Substitutions in a Nanobody Designed Against a RidA Family Protein

The target was a RidA family protein with the sequence: MRTIRTDRAPEAIGPYSQAIVAGNLVFTAGQIPLDPATGELVQGDVAAQTERVIENLRAILEAAGSSLTKVVKTTVFLADMNDFAAMNEVYARYFGDHRPARSTVQAARLPRDVRVEIEAVAVLD

The starting binder was a nanobody, numbered sequentially along its chain: QLQLVESGGGLVQAGGSMRLSCAASRNIEYFITGWHRQAPGKQRELVAKIGRRKTYLADSVKGRFTISRDNTKNTVYLQMNSLKVEDTAVYYCAAYPSESVDEYWGQGTQVTVSS

All structures and effects on binding described here came from computational predictions of the complex, and none was measured.

Trial 1 made two substitutions in the starting binder, E29Y in CDR1 and V101Q in CDR3, and the modelled interface was about as good as before. Residue 29 only grazed target I13, whether as glutamate or tyrosine. Glutamine at 101 kept the valine's packing against target R112 and D113 and added a hydrogen bond to the R112 backbone, while binder E99 lost contact with target P111. The starting design remained the template, the best design so far on which each trial was built.

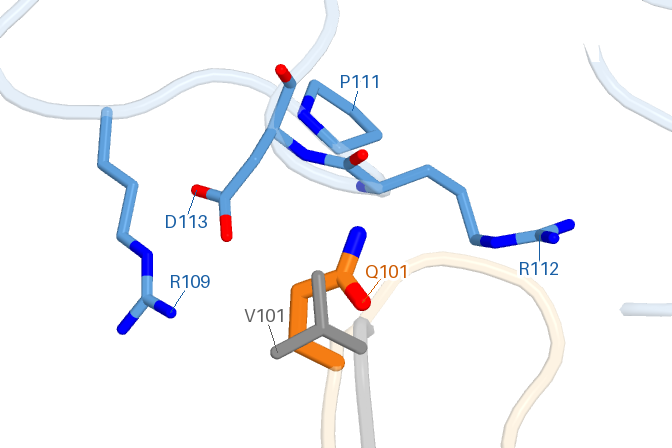
V101Q is shown near target R109, P111, R112 and D113, with the old side chain gray, the new one orange and target residues blue. Here and below, any dashes link polar atoms that lie close in one sampled model; some don't hold up in repeat predictions, and the text doesn't count them.

Trial 2 introduced Y96A in CDR3, and the variant was expected to be a much weaker binder. The tyrosine had made no consistent contact with the target, yet without it the nanobody could not be placed reliably. Direct contacts did not explain this, although the large ring may have supported the shape of CDR3.

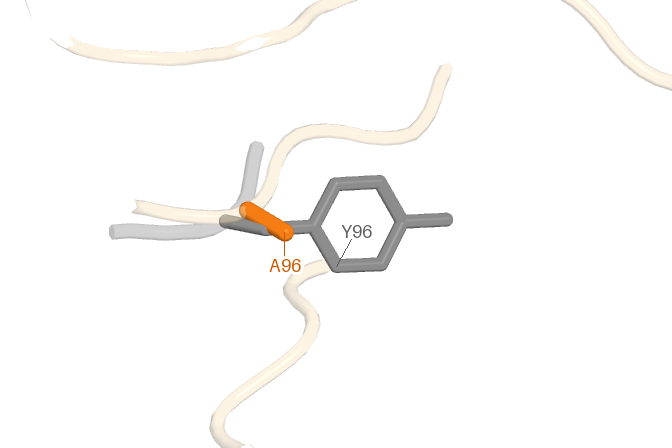
Y96A is shown with no target residue near enough to be drawn.

In trial 3, G51N in CDR2 made the modelled interface deteriorate sharply. The glycine had lain just within reach of target E11 and I13, and the asparagine variant had no dependable binding position. Glycine fits tight spaces and allows unusual backbone angles, and either property may have been needed here.

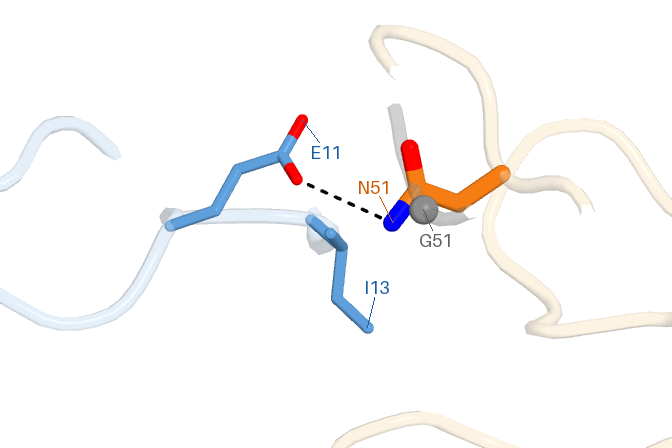
G51N is shown beside target E11 and I13.

Trial 4 tested I32Y in CDR1, and the modelled interface improved. Both side chains rested against target I13, but the broad aromatic ring may have covered this hydrophobic residue better. Elsewhere, binder K49 moved its hydrogen bond from the backbone of target T38 to that of G39, and binder K54 gained packing against target E11, while binder E99 lost its contacts with target P111 and R112. This variant became the template.

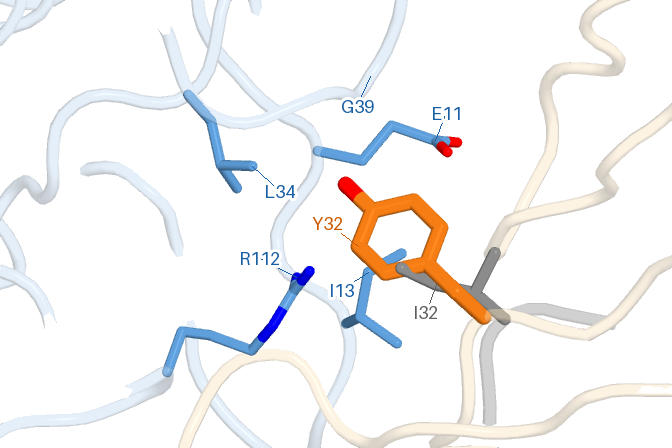
I32Y is shown among target E11, I13, L34, G39 and R112.

Trial 5 made Y96A in the new template, and a far weaker binder was expected. Y96 now lay against target R112, an arrangement that suits an aromatic ring and an arginine. Alanine was too short to offer a similar surface, and no reliable complex emerged. Since the same substitution had been damaging before this contact formed, the ring probably had a structural role as well.

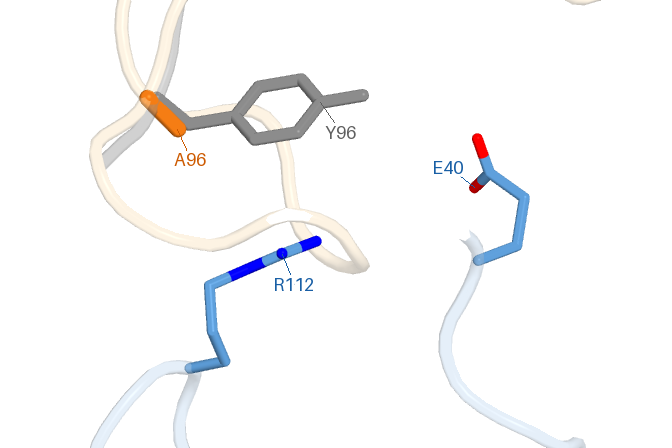
Y96A is overlaid on the template's pose, near target E40 and R112.

Trial 6, L57Y in CDR2, left predicted binding essentially unchanged. Neither leucine nor tyrosine made a lasting contact with the target, so the larger side chain apparently had little to act on. The substitution was not carried forward.

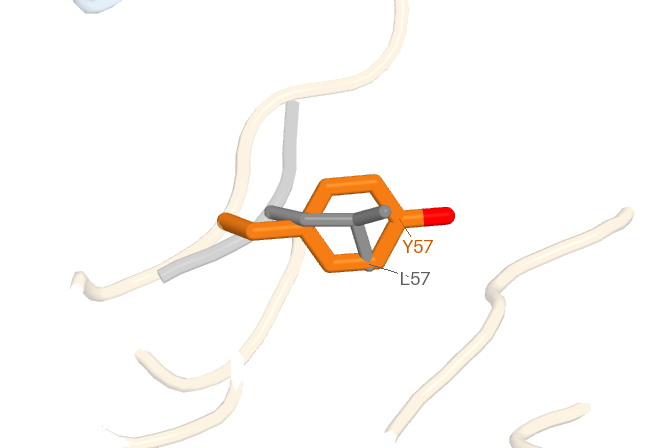
L57Y is shown without target residues, none being close enough to draw.

Trial 7 combined Y30F in CDR1 with Y96D in CDR3, and the modelled interface deteriorated severely. In the template, Y30 had rested on target G14 and P15, and Y96 on target R112, but the variant's position on the target was uncertain. Loss of the ring at 96 was the likelier cause, given the alanine results, even though aspartate can in principle pair with arginine. The effect of Y30F was not isolated.

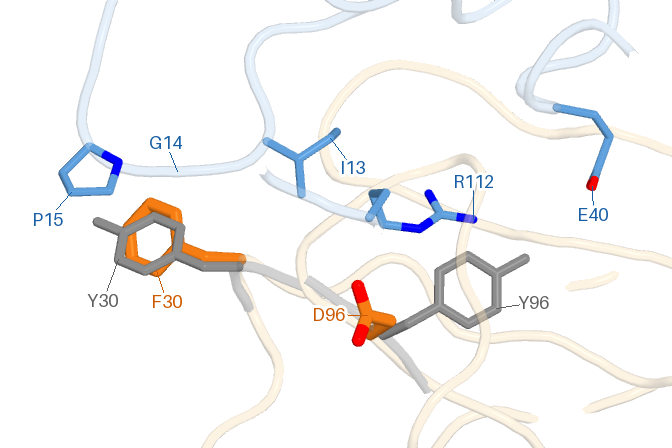
Y30F and Y96D are overlaid on the template's pose, with target I13, G14, P15, E40 and R112.

Trial 8 paired E29I with Y96F, giving a design expected to be a stronger binder. Isoleucine at 29 brushed target I13, where the template's glutamate had made no steady contact. Phenylalanine preserved the packing against target R112, suggesting that the ring at 96 mattered more than its hydroxyl. Binder R52 and P97 gained packing against target I13 and R112, respectively, while binder S98 lost a hydrogen bond to the I13 backbone. Neither substitution could be credited alone, and both entered the template.

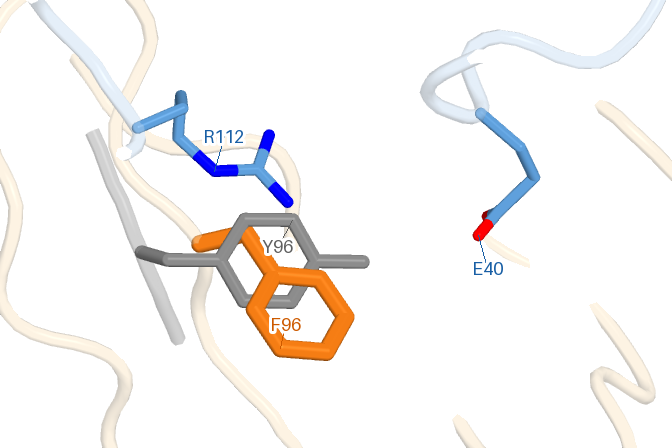
Y96F is shown next to target E40 and R112.

Trial 9 applied G51N to this template, and the modelled interface deteriorated greatly. As in trial 3, the glycine had made only glancing contact with target E11 and I13, and the variant could not be positioned with confidence. The substitutions accepted since then had evidently not made asparagine any easier to accommodate.

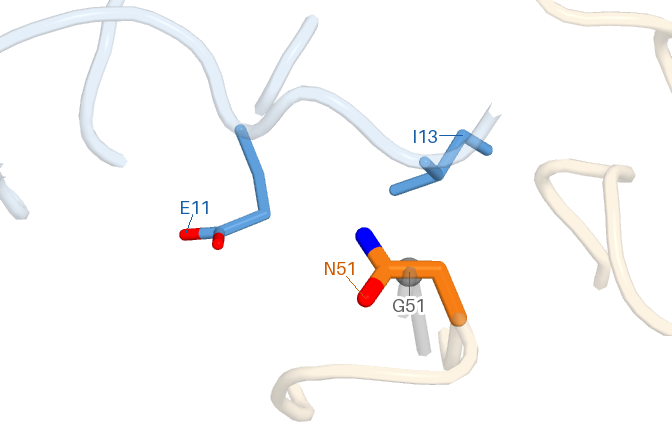
G51N is shown with target residues E11 and I13.

Trial 10 reversed a charge in CDR3 with E99K, and the result was expected to be a weaker binder. The glutamate had packed against target Y16. Lysine kept that contact, reached target I32 and P111, and formed a hydrogen bond to the backbone of target G30. Binder Y56 and S98 also gained hydrogen bonds, but the packing that R52 and P97 had acquired in trial 8 disappeared. Those losses, or the cost of partly burying a positive charge, may have outweighed the new contacts.

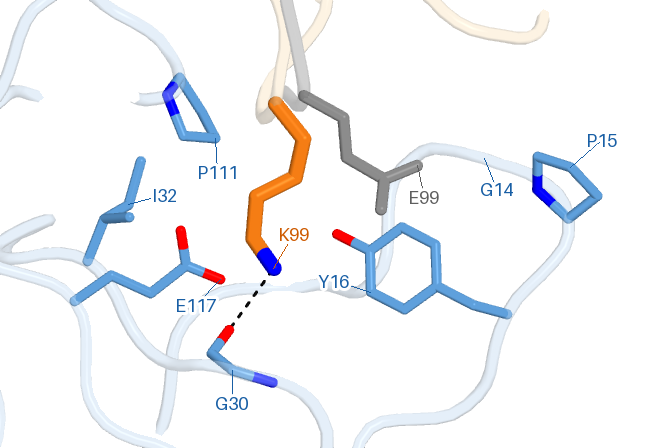
E99K is shown among target G14, P15, Y16, G30, I32, P111 and E117.

In trial 11, F96A, P97N and E99K were made together in CDR3, and the modelled interface deteriorated markedly. F96 and P97 had both lain against target R112, with the proline backbone also hydrogen bonding to it, whereas their replacements scarcely reached it. K99 again met target Y16 and the backbone of target G30. Removal of the ring at 96 and the charge reversal at 99 had each been unfavorable alone and probably contributed, leaving the role of P97N unresolved.

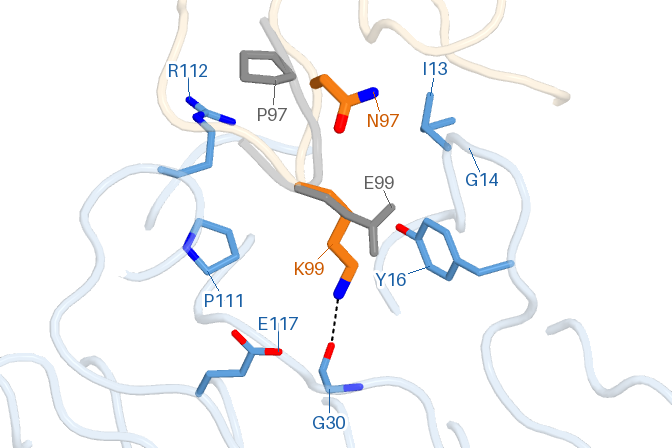
E99K and P97N are shown with target I13, Y16, G30, P111, R112 and nearby residues.

Trial 12 made the conservative substitution R53K in CDR2, and the modelled interface held level. Lysine kept the backbone hydrogen bond to target E11. It avoided the arginine's close approach to the positive charge of target R5, but also gave up packing against that residue, so the two effects may have cancelled. The template retained R53.

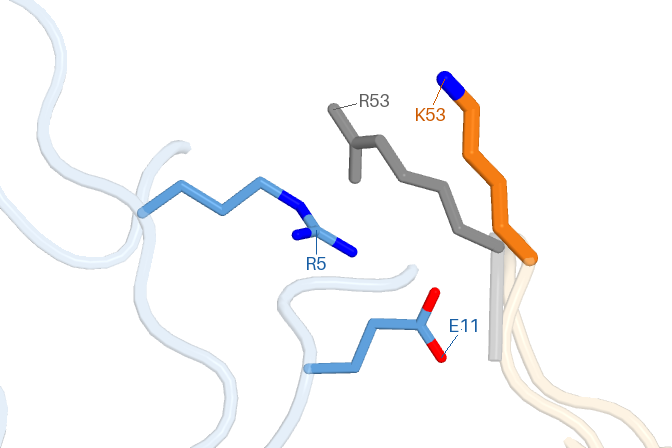
R53K is shown near target R5 and E11.

Trial 13 combined R52S in CDR2 with P97N and S100T in CDR3, and a stronger binder was expected. Serine at 52 lost the arginine's packing against target E11 and I13 but kept the backbone hydrogen bond to E11. N97 made only slight contact with target R112, where proline had packed and hydrogen bonded, and residue 100 still bonded to R112 through its backbone.

Nearby, binder E99 left target Y16 to form a main-chain hydrogen bond with target R112, and binder V101 shifted from target R109 to R112. CDR3 may thus have settled more favorably around this arginine, although no single substitution was shown to be responsible. All three passed into the template.

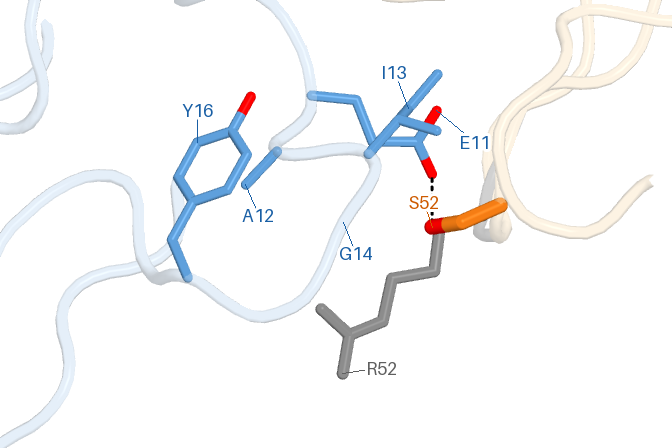
R52S is shown beside target E11, A12, I13, G14 and Y16.

Trial 14 introduced S52E and E99K, and this variant was expected to be a much weaker binder. Both positions kept their backbone hydrogen bonds, but E52 brought a negative charge close to target E11, and K99 packed against target Y16. Binder K49 also lost its hold on target G39, as did binder Y56 on target A37. Charge repulsion and a loosened CDR2 offered a plausible explanation.

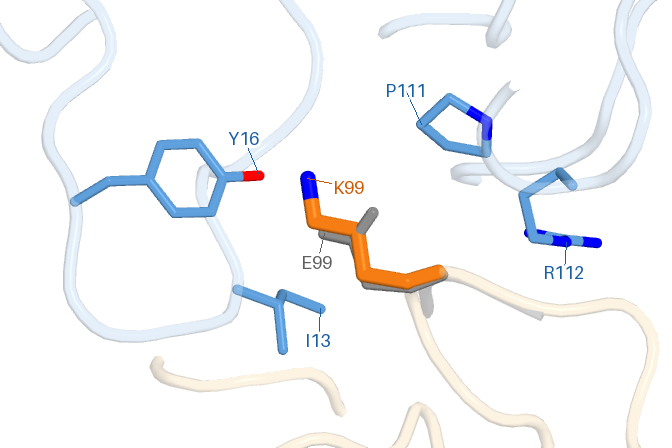
E99K is shown with target I13, Y16, P111 and R112.

Trial 15 tested S52E alone, and the modelled interface deteriorated. The backbone hydrogen bond to target E11 survived, and the only change in contacts was the closeness of the two glutamates, which pointed to repulsion between like charges. The setback was smaller than in trial 14, suggesting that E99K had added a penalty there.

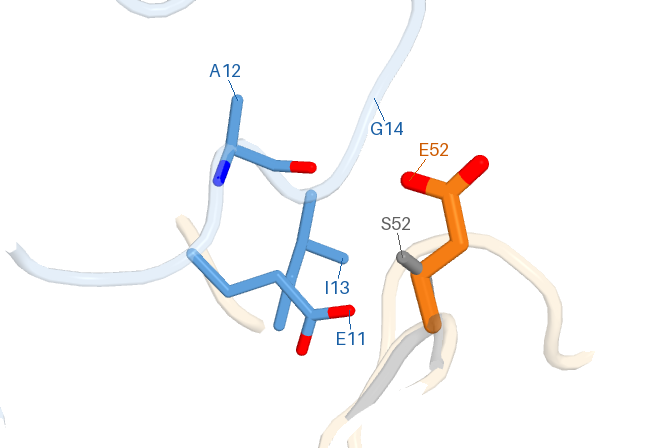
S52E is shown alongside target E11, A12, I13 and G14.

In trial 16, S52E was joined by S98P and T100S, and the design was expected to be a weaker binder. Proline at 98 lay against target I13 as serine had, and residue 100 kept a backbone hydrogen bond to target R112. E52 again sat near the like charge of target E11, while binder K54 lost its backbone bond to E11 and binder K49 lost contact with target G39. New packing elsewhere, including binder F96 against target R112, did not make up the difference.

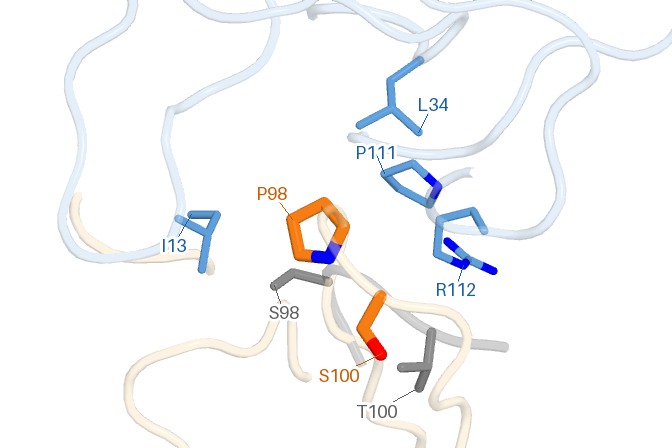
S98P and T100S are shown near target I13, L34, P111 and R112.

Trial 17 combined F31Y in CDR1 with S52E and T100S, and the modelled interface deteriorated. Either ring at 31 only skimmed target I13. S100 kept a backbone bond to target R112, but binder E99 and V101 lost their contacts with that arginine, and binder S98 came away from target I13. Despite some new packing, the closeness of E52 to target E11 remained a likely liability, and the other two substitutions could not be judged separately.

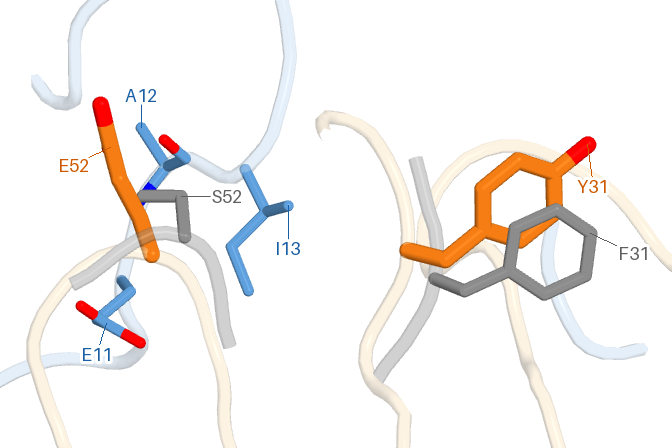
S52E and F31Y are shown with target E11, A12 and I13.

The best design overall was that of trial 13, carrying E29I, I32Y, R52S, Y96F, P97N and S100T. It was expected to be a much stronger binder than the starting nanobody, although its interface was predicted with only moderate confidence.

Its sequence was: QLQLVESGGGLVQAGGSMRLSCAASRNIIYFYTGWHRQAPGKQRELVAKIGSRKTYLADSVKGRFTISRDNTKNTVYLQMNSLKVEDTAVYYCAAFNSETVDEYWGQGTQVTVSS

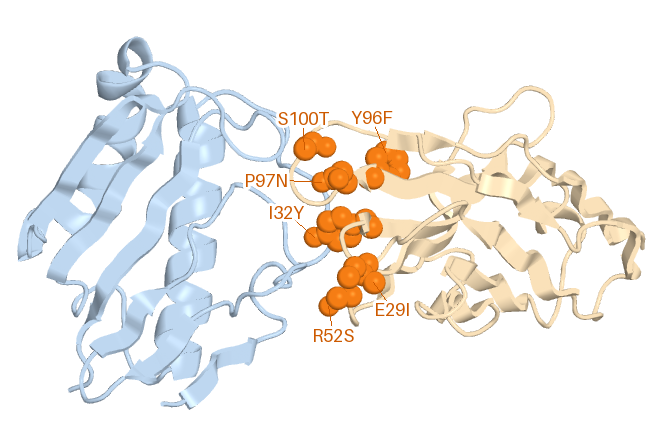
The whole final complex is shown with the target pale blue, the binder pale orange and the side chains that differ from the start as orange spheres.

Taken together, the predictions favored aromatic side chains over the target's loop from I13 to P15, with binder Y32 on I13 and binder Y30 on G14 and P15. In CDR2, the backbone of residues 52 to 54 held target E11, and a small, neutral serine was sufficient at 52. Positive side chains at binder 49 and 53 formed salt bridges with target E40 and D7, respectively. Binder K54 bonded to the backbone of target D7 and P36, and binder Y56 covered target A37 to G39. In CDR3, S98 rested on target I13, the backbone of E99 and T100 engaged target R112, and the compact V101 packed against target R112 and D113.

The predictions also favored keeping glycine at binder 51 and an aromatic ring at binder 96, although neither was among the main contacts of the final complex. They disfavored asparagine at 51, alanine or aspartate at 96, a negative charge at 52 beside target E11, and lysine at 99, even when that lysine touched more of the target.